User: A phenylalanine on a loop of my target, a DUF2922 domain-containing protein from Lactobacillus, lies against several side chains of a nanobody. How does the nanobody sit around it?

Target: MAKNTKTTKTLRLTFLDTNNKKNSLTIMTAKPDMEEAEVRSAMTKIASANVFEKEGVGLYHAAQSAAYVERTVSDIFDDSAADKN

Starting nanobody: QVQLVESGGSLVQPGGSLRLSCAASGRTFSILIMGWFRQAPGKEREFVAAILWNGGATNYADSAKGRFTLSRDNTKNTVYLQMNSLKPDDTAVYYCAATDMLSGRLTAGNFDYWGQGTQVTVSS

The two are predicted to dock like this:
Amino acid sequence: MAKNTKTTKTLRLTFLDTNNKKNSLTIMTAKPDMEEAEVRSAMTKIASANVFEKEGVGLYHAAQSAAYVERTVSDIFDDSAADKN
Amino acid sequence: QVQLVESGGSLVQPGGSLRLSCAASGRTFSILIMGWFRQAPGKEREFVAAILWNGGATNYADSAKGRFTLSRDNTKNTVYLQMNSLKPDDTAVYYCAATDMLSGRLTAGNFDYWGQGTQVTVSS
């Protein structure tokens, strides 16, 4: 039985919002090997602008953390593929 | 590469309403921000509204706040700009724009993909 395996690598940037709660922003096309200083500089620019809000809460108020996230999916079976065109 | 196609521009009377659509195609999974700019004759392109592709957070220019609503259809890779209480000053070519990069500011220079524009005319 052949397995389908898919891996994605994204950059997750986590901020504190204006209510001091965590909010993450995922960059789908980030370079795969950014250094800490480079990531911190980008997050500082985002936080200083803090232009996006939801229900009056500015989401990207202060930089908190950043991580690369790799997700690997290895299918065991998938009956939905037979129904898709 | 991402292609953007606007529709919905028309002639309307002051106080009227209009809904613009922007459909995205191509490698749309990379879109981070999608939004609208407008350009009146003899003026520079100005920001109207933007939405984060994931999560739906928004930013509106002061001129749009309270009158315009930006929304997204996740299943169609499409954003909509609902424009209510239109004024002659809203007359412009409206451009859909998108970017996969986060620069902090919502200026035209920070958007990589642009539509062809759709004309909105508000006249009595």
């Amino acid at each position: 039985m052949a397995k389908n395996t898919k891996t994605t690598k994204t950059l997750r940037l986590t901020f504190l919002d204006t209510n001091n709660k965590k909010n993450s922003l995922t960059i789908m096309t980030a370079k795969p090997d950014m250094e800490e200083a480079e990531v911190r500089s980008a997050m500082t620019k985002i936080a200083s602008a803090n232009v996006f809000e939801k229900e009056g809460v500015g989401l990207y108020h202060a930089a908190q953390s950043a991580a690369y996230v790799e997700r690997t999916v290895s299918d065991i079976f998938d009956d939905s593929a037979a129904d898709k065109n | 590469q991402v292609q953007l196609v606007e529709s919905g521009g028309s002639l309307v009377q002051p106080g009227g309403s209009l809904r613009l659509s922007c459909a995205a195609s191509g490698r749309t999974f990379s879109i981070l921000i999608m939004g609208w700019f407008r350009q009146a004759p003899g003026k520079e392109r100005e920001f109207v509204a933007a939405i984060l592709w994931n999560g739906g957070a928004t930013n509106y220019a002061d001129s749009a706040k309270g009158r315009f609503t930006l929304s997204r259809d996740n299943t169609k890779n499409t954003v909509y700009l609902q424009m209510n209480s239109l004024k002659p000053d809203d007359t412009a070519v409206y451009y859909c724009a998108a970017t996969d990069m986060l620069s902090g500011r919502l200026t035209a220079g920070n958007f990589d993909y642009w539509g062809q524009g759709t004309q909105v005319t508000v006249s009595s």

Advisor: That is the target's Phe52, contacted by binder Ile33, Ala50, Leu52, Ala57 and Leu106. Binder CDR2 also hydrogen-bonds to target Val51, Glu53 and Lys54, with numbering sequential along each chain. All structures and binding outcomes here are predictions, not measurements. Each design makes replacements in the parent, the best nanobody so far, and is compared with it.

User: What happens with Ile51→Val and Ser103→Asp?

Advisor: Ile51 only grazes target Phe52, and Ser103 target Lys45. The calculation disfavors the pair. No reliable pose emerges, and such faint original contacts do not explain why.

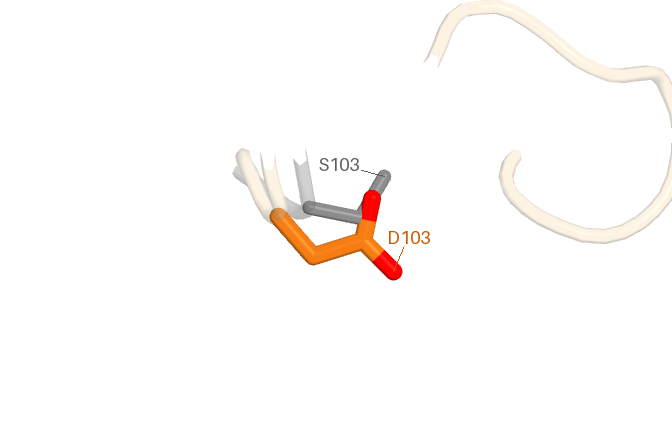
Ser103→Asp, with the old side chain gray and the new orange; target residues, blue in the close-ups, are too distant to appear here. These views use one predicted model apiece and draw its polar contacts as dashes; the description keeps to bonds found in a majority of the models.

User: And Phe29→Tyr with Leu102→Tyr?

Advisor: Phe29 brushes target Met28, while Leu102 in CDR3 packs against target Leu25 and Ile46. This design is favored and becomes the parent. Tyr29 remains peripheral, Tyr102 contacts target Ile46 and Phe52, and binder Ala57 gains target Glu53. An aromatic ring bridging the helix and loop plausibly helps, though neither replacement is isolated.

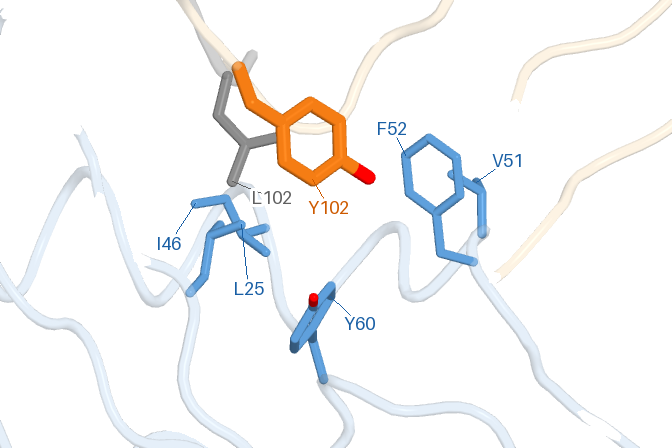
Leu102→Tyr beside target Leu25, Ile46, Val51, Phe52 and Tyr60.

User: What about Ala57→Leu with Tyr102→Phe?

Advisor: Ala57 sits against target Phe52, Glu53 and Leu59, and Tyr102 against Ile46 and Phe52. The pair is strongly disfavored, with no dependable pose. Crowding at 57, the missing hydroxyl at 102, or both could be responsible.

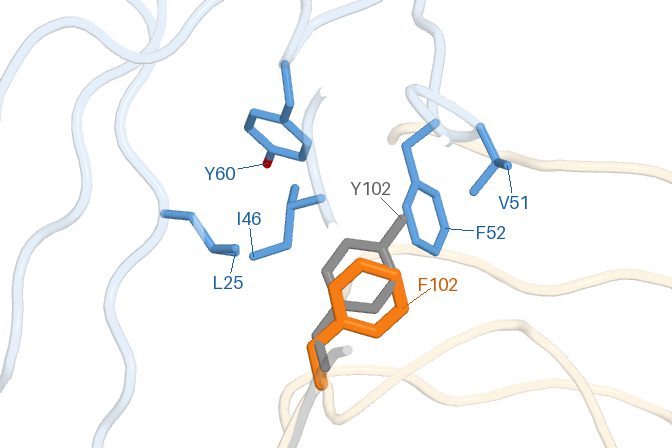
Tyr102→Phe, overlaid on the parent's pose, near target Ile46 and Phe52.

User: Ala57→Tyr together with Asp100→His?

Advisor: Ala57 has those same loop contacts, and Asp100 hydrogen-bonds to target Thr29. The calculation strongly disfavors this design. Tyr57 lies against target Lys54 and Leu59, His100 merely skims Ile27 and Thr29, and the backbone hydrogen bonds from binder Gly55 and Thr58 disappear. The bulky ring may push CDR2 off the loop, although His100 could contribute.

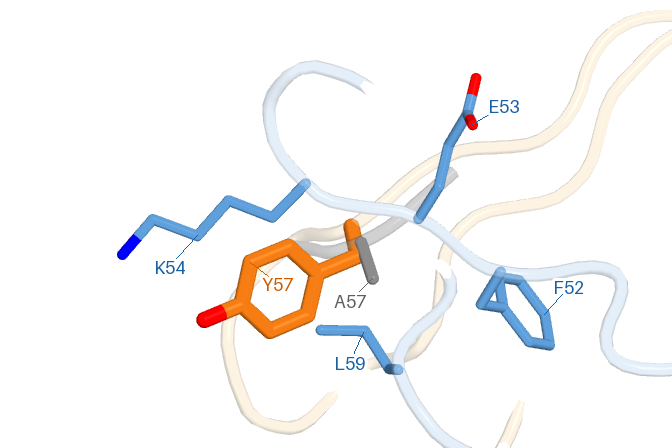
Ala57→Tyr with target Phe52, Glu53, Lys54 and Leu59.

User: How does Thr58→Leu fare?

Advisor: Thr58 forms a backbone-to-backbone hydrogen bond with target Glu53. Leucine is disfavored. The bond survives, so the contacts leave this unexplained; threonine may better support the local strand shape.

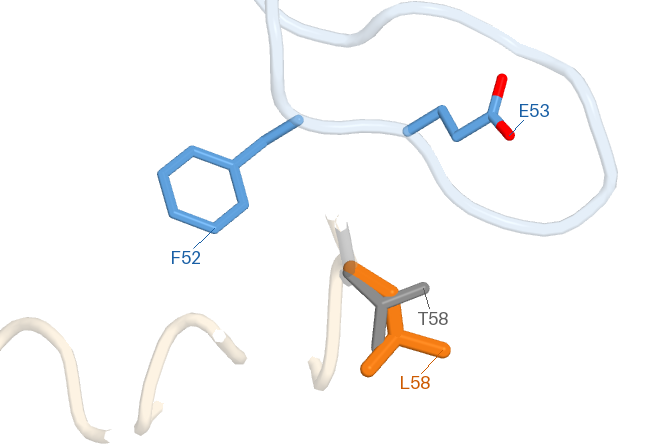
Thr58→Leu next to target Phe52 and Glu53.

User: Leu52→Pro with Tyr102→Leu?

Advisor: Binder Leu52 rests on target Phe52 and Tyr60, and Tyr102 on Ile46 and Phe52. This combination is heavily disfavored and yields no trustworthy pose. Proline may distort CDR2 while leucine gives up the ring at 102, but their effects cannot be separated.

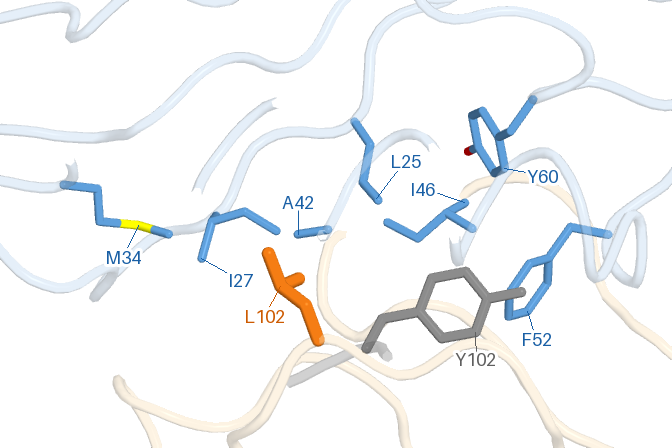
Tyr102→Leu among target residues including Leu25, Ile46, Phe52 and Tyr60.

User: What does Gly55→Ala do?

Advisor: Gly55 hydrogen-bonds through its backbone to target Lys54. The calculation is about indifferent, so the parent stays. Alanine keeps the bond, suggesting that a methyl group fits but adds little.

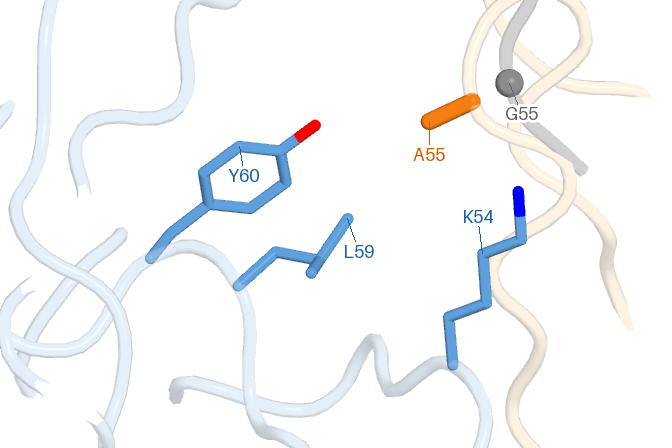
Gly55→Ala near target Lys54, Leu59 and Tyr60.

User: And Ile51→Leu with Gly104→Phe?

Advisor: Ile51 just reaches target Phe52, and Gly104 lightly touches Lys45, Ile46, Ala49 and Val51. The design is disfavored. Leu51 stays marginal, while Phe104 packs against target Leu25, Ile46 and Phe52. Binder Leu32 shifts from target Leu25 to Ile27, and binder Ala50 loses Phe52, so the new ring may disturb the existing fit.

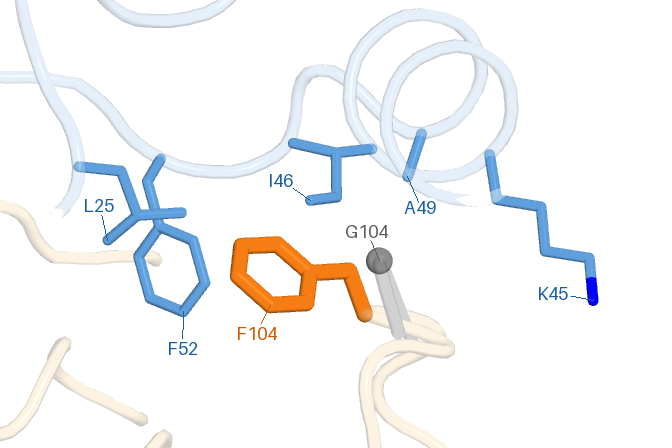
Gly104→Phe with target Leu25, Lys45, Ile46, Ala49 and Phe52.

User: What about Ser30→Lys and Leu32→Ile in CDR1?

Advisor: Ser30 skims target Met28 and Thr29, and Leu32 leans on target Leu25. The calculation strongly disfavors them and finds no convincing pose. Either a long, charged side chain or altered branching might fit poorly along this target strand.

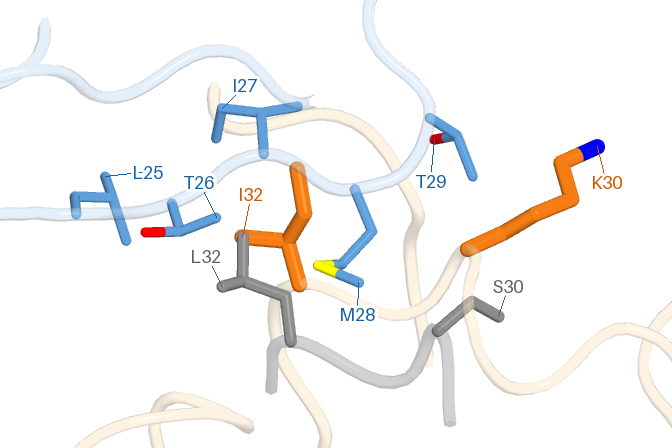
Ser30→Lys and Leu32→Ile along target Leu25 through Thr29.

User: Tyr102→Lys on its own?

Advisor: Tyr102 covers target Ile46 and Phe52. Lysine is strongly disfavored, leaving the pose uncertain. It probably brings a charge into a hydrophobic patch while removing the flat packing surface.

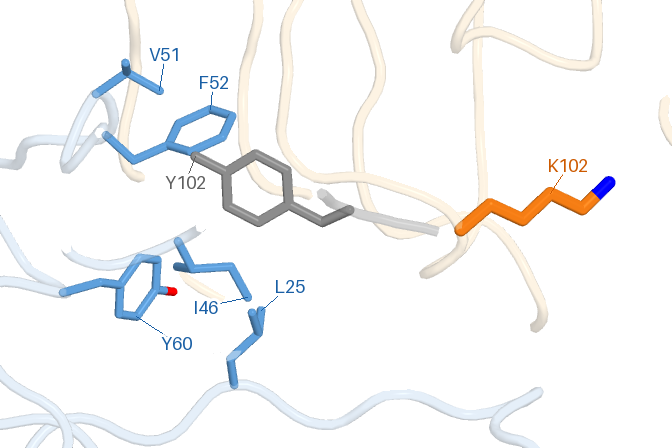
Tyr102→Lys, overlaid on the parent's pose, near target Ile46 and Phe52.

User: Leu32→Tyr with Tyr102→Leu?

Advisor: Leu32 contacts target Leu25, and Tyr102 contacts Ile46 and Phe52. These replacements are heavily disfavored, again without a reliable pose. Both designs that restore Leu102 fare badly, which hints that tyrosine matters, though each carries another change.

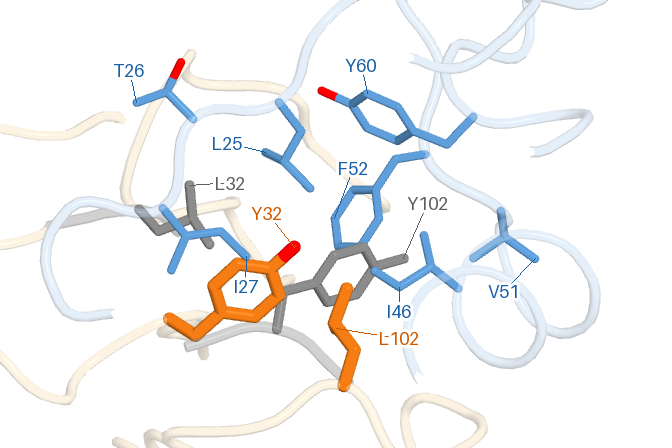
Leu32→Tyr and Tyr102→Leu with target residues including Leu25, Ile27, Ile46 and Phe52.

User: What happens with Asp100→Leu?

Advisor: Asp100 makes a hydrogen bond to target Thr29. The calculation favors leucine, and this design becomes the parent, retaining Tyr29 and Tyr102. Leu100 packs against Thr29 and hydrogen-bonds to it through backbone. It likely gains nonpolar contact while avoiding the cost of partly burying a charge.

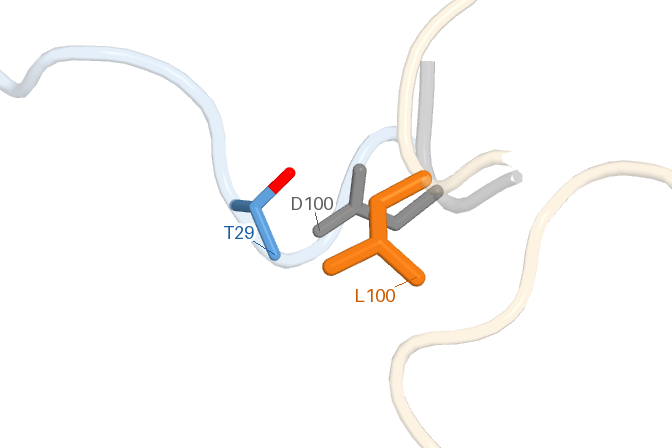
Asp100→Leu beside target Thr29.

User: Ile33→Met?

Advisor: Ile33 presses on target Phe52. Methionine is strongly disfavored. It still contacts the ring, and the shifts elsewhere, such as binder Ala57 losing target Glu53, hardly explain so large an effect. Isoleucine's more rigid shape may seat the ring better.

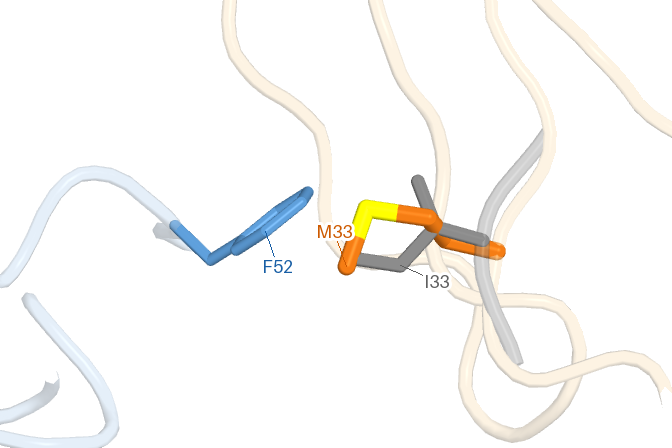
Ile33→Met against target Phe52.

User: And Leu106→Met?

Advisor: Leu106 also lies against target Phe52. The calculation disfavors this replacement. Met106 keeps that contact, but binder Ala57 loses target Glu53, and binder Asn59 loses its hydrogen bond to the backbone of target Val51. A different shape beside the ring may shift CDR2.

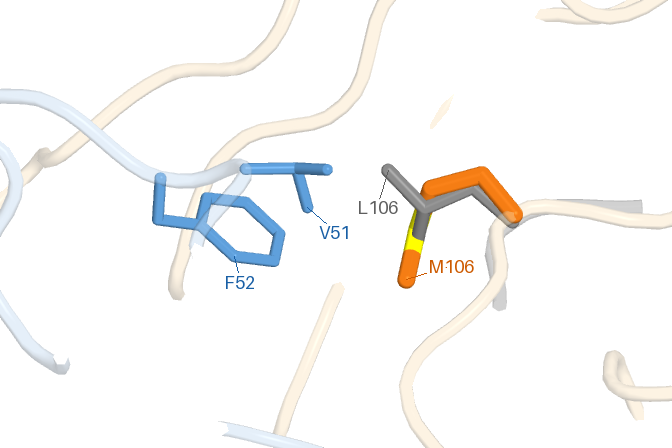
Leu106→Met near target Val51 and Phe52.

User: How about Leu100→Ala with Leu106→Val?

Advisor: Leu100 packs against and hydrogen-bonds to target Thr29, while Leu106 meets Phe52. The pair is disfavored. Val106 still reaches Phe52, but Ala100 only brushes target Ile27 and Thr29. Lost packing at 100 is a plausible cause, though valine may also fit less well.

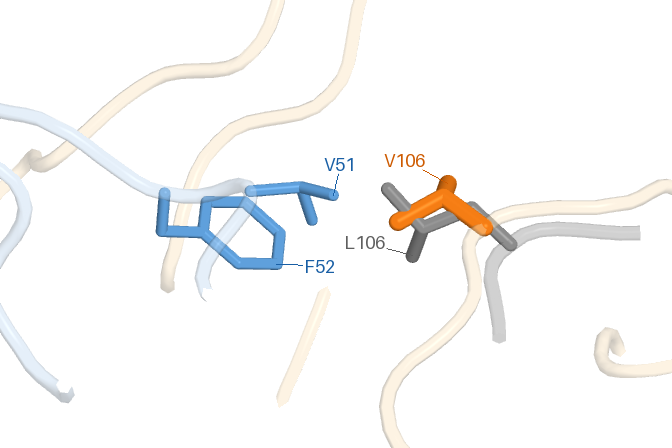
Leu106→Val near target Val51 and Phe52.

User: Ala50→Gly with Gly55→Ala?

Advisor: Ala50 touches target Phe52, and Gly55 bonds to Lys54. The calculation disfavors this design. Ala55 preserves the bond, whereas Gly50 scarcely reaches the ring. Since Gly55→Ala alone is about neutral in an earlier parent, losing the methyl at 50 is the likelier cause.

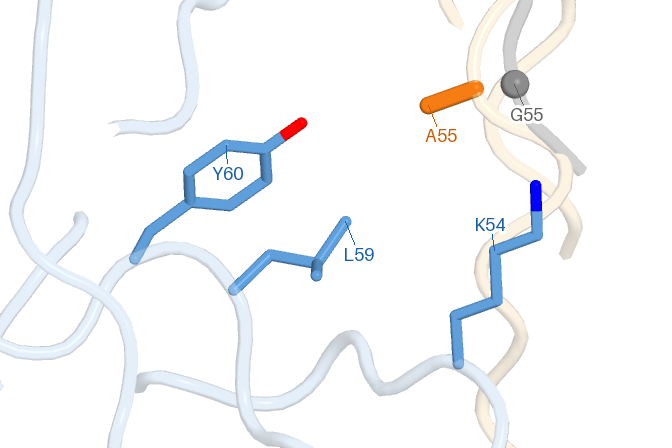
Gly55→Ala with target Lys54, Leu59 and Tyr60.

User: What does Thr58→Ile do?

Advisor: Thr58 pairs its backbone with that of target Glu53. Isoleucine is strongly disfavored. The hydrogen bond goes, Ile58 only grazes the loop, and binder Ala50 and Ala57 lose packing on target Phe52 and Glu53, respectively. Given the leucine result, this position seems to prefer threonine to larger hydrophobic residues.

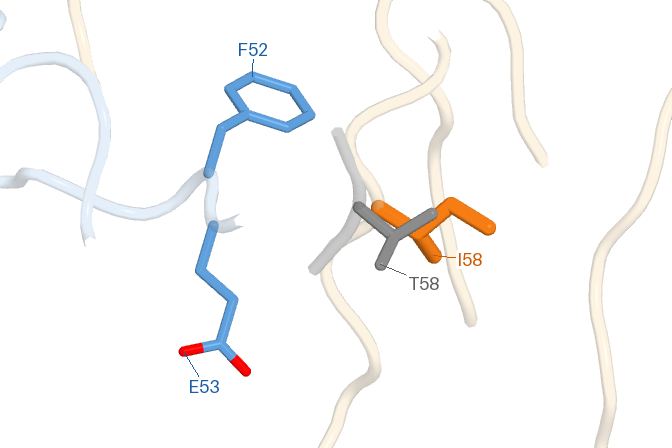
Thr58→Ile next to target Phe52 and Glu53.

User: And Leu52→Ile?

Advisor: Binder Leu52 packs against target Phe52 and Tyr60. The replacement is favored by the calculation and joins the parent. Ile52 keeps both contacts and adds target Leu25, while binder Asn59 gains packing on Phe52 and loses its hydrogen bond to target Val51. Moving the branch probably fills this hydrophobic corner better.

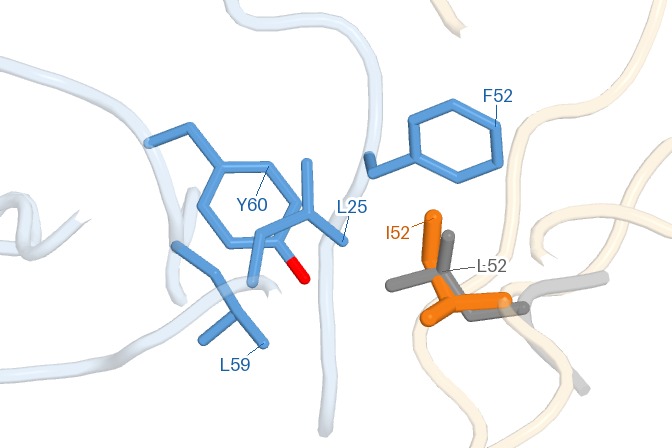
Leu52→Ile among target Leu25, Phe52, Leu59 and Tyr60.

User: What about Tyr102→Trp?

Advisor: Tyr102 spans target Ile46 and Phe52. Tryptophan is disfavored. It keeps both contacts and adds target Val51, as does binder Leu106, so lost packing is not the explanation. The larger ring may simply fit less comfortably.

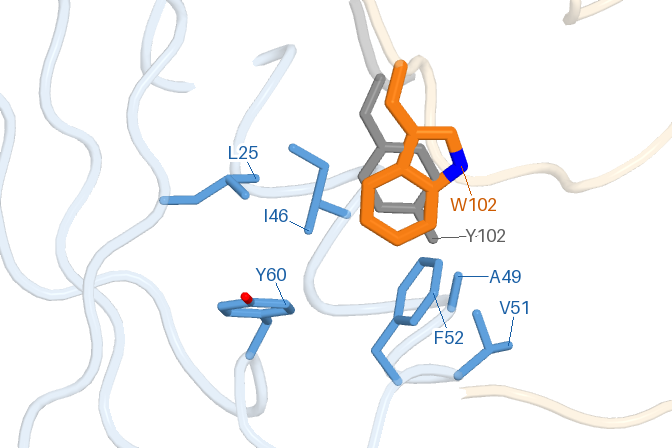
Tyr102→Trp with target Leu25, Ile46, Ala49, Val51, Phe52 and Tyr60.

User: Which design is best overall, and what does this target want?

Advisor: The best carries Phe29→Tyr, Leu52→Ile, Asp100→Leu and Leu102→Tyr. The calculation strongly favors it over the start, although its predicted interface is only moderately confident.

Final nanobody: QVQLVESGGSLVQPGGSLRLSCAASGRTYSILIMGWFRQAPGKEREFVAAIIWNGGATNYADSAKGRFTLSRDNTKNTVYLQMNSLKPDDTAVYYCAATLMYSGRLTAGNFDYWGQGTQVTVSS

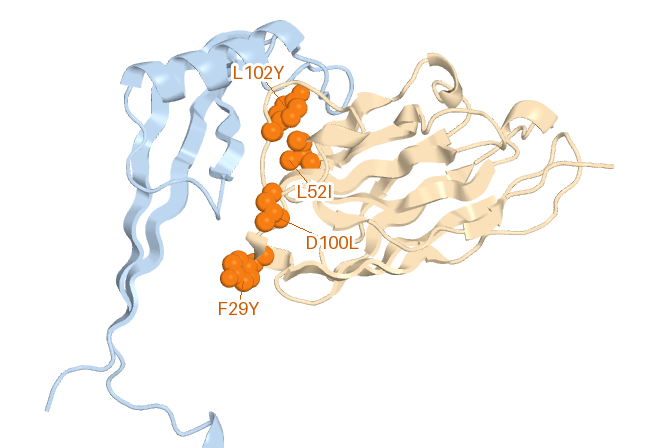
The final complex, target pale blue and binder pale orange, with side chains that differ from the start as orange spheres.

The predictions favor a closely fitted, mostly hydrophobic collar around target Phe52, built from binder Ile33, Ile52, Leu106 and the small Ala50 and Ala57. Binder Tyr102 supplies a ring between target Ile46 and Phe52, and Ile52 extends the packing to Leu25 and Tyr60. Along the target's neighboring strand and loop, binder Leu32, Met101 and Leu100 provide nonpolar contact with Leu25, Ile27 and Thr29, respectively. CDR2 supplies backbone hydrogen bonds to target Glu53 and Lys54, with threonine preferred at binder position 58 and glycine or alanine at 55.

The predictions argue against lysine or tryptophan at binder position 102, methionine at 33 or 106, and leucine or isoleucine at 58. Bulk at 57 or 104, proline at 52 and changes at 32 also look unfavorable, though these appear only alongside other replacements. Around Phe52, side-chain shape seems to matter more than added contact.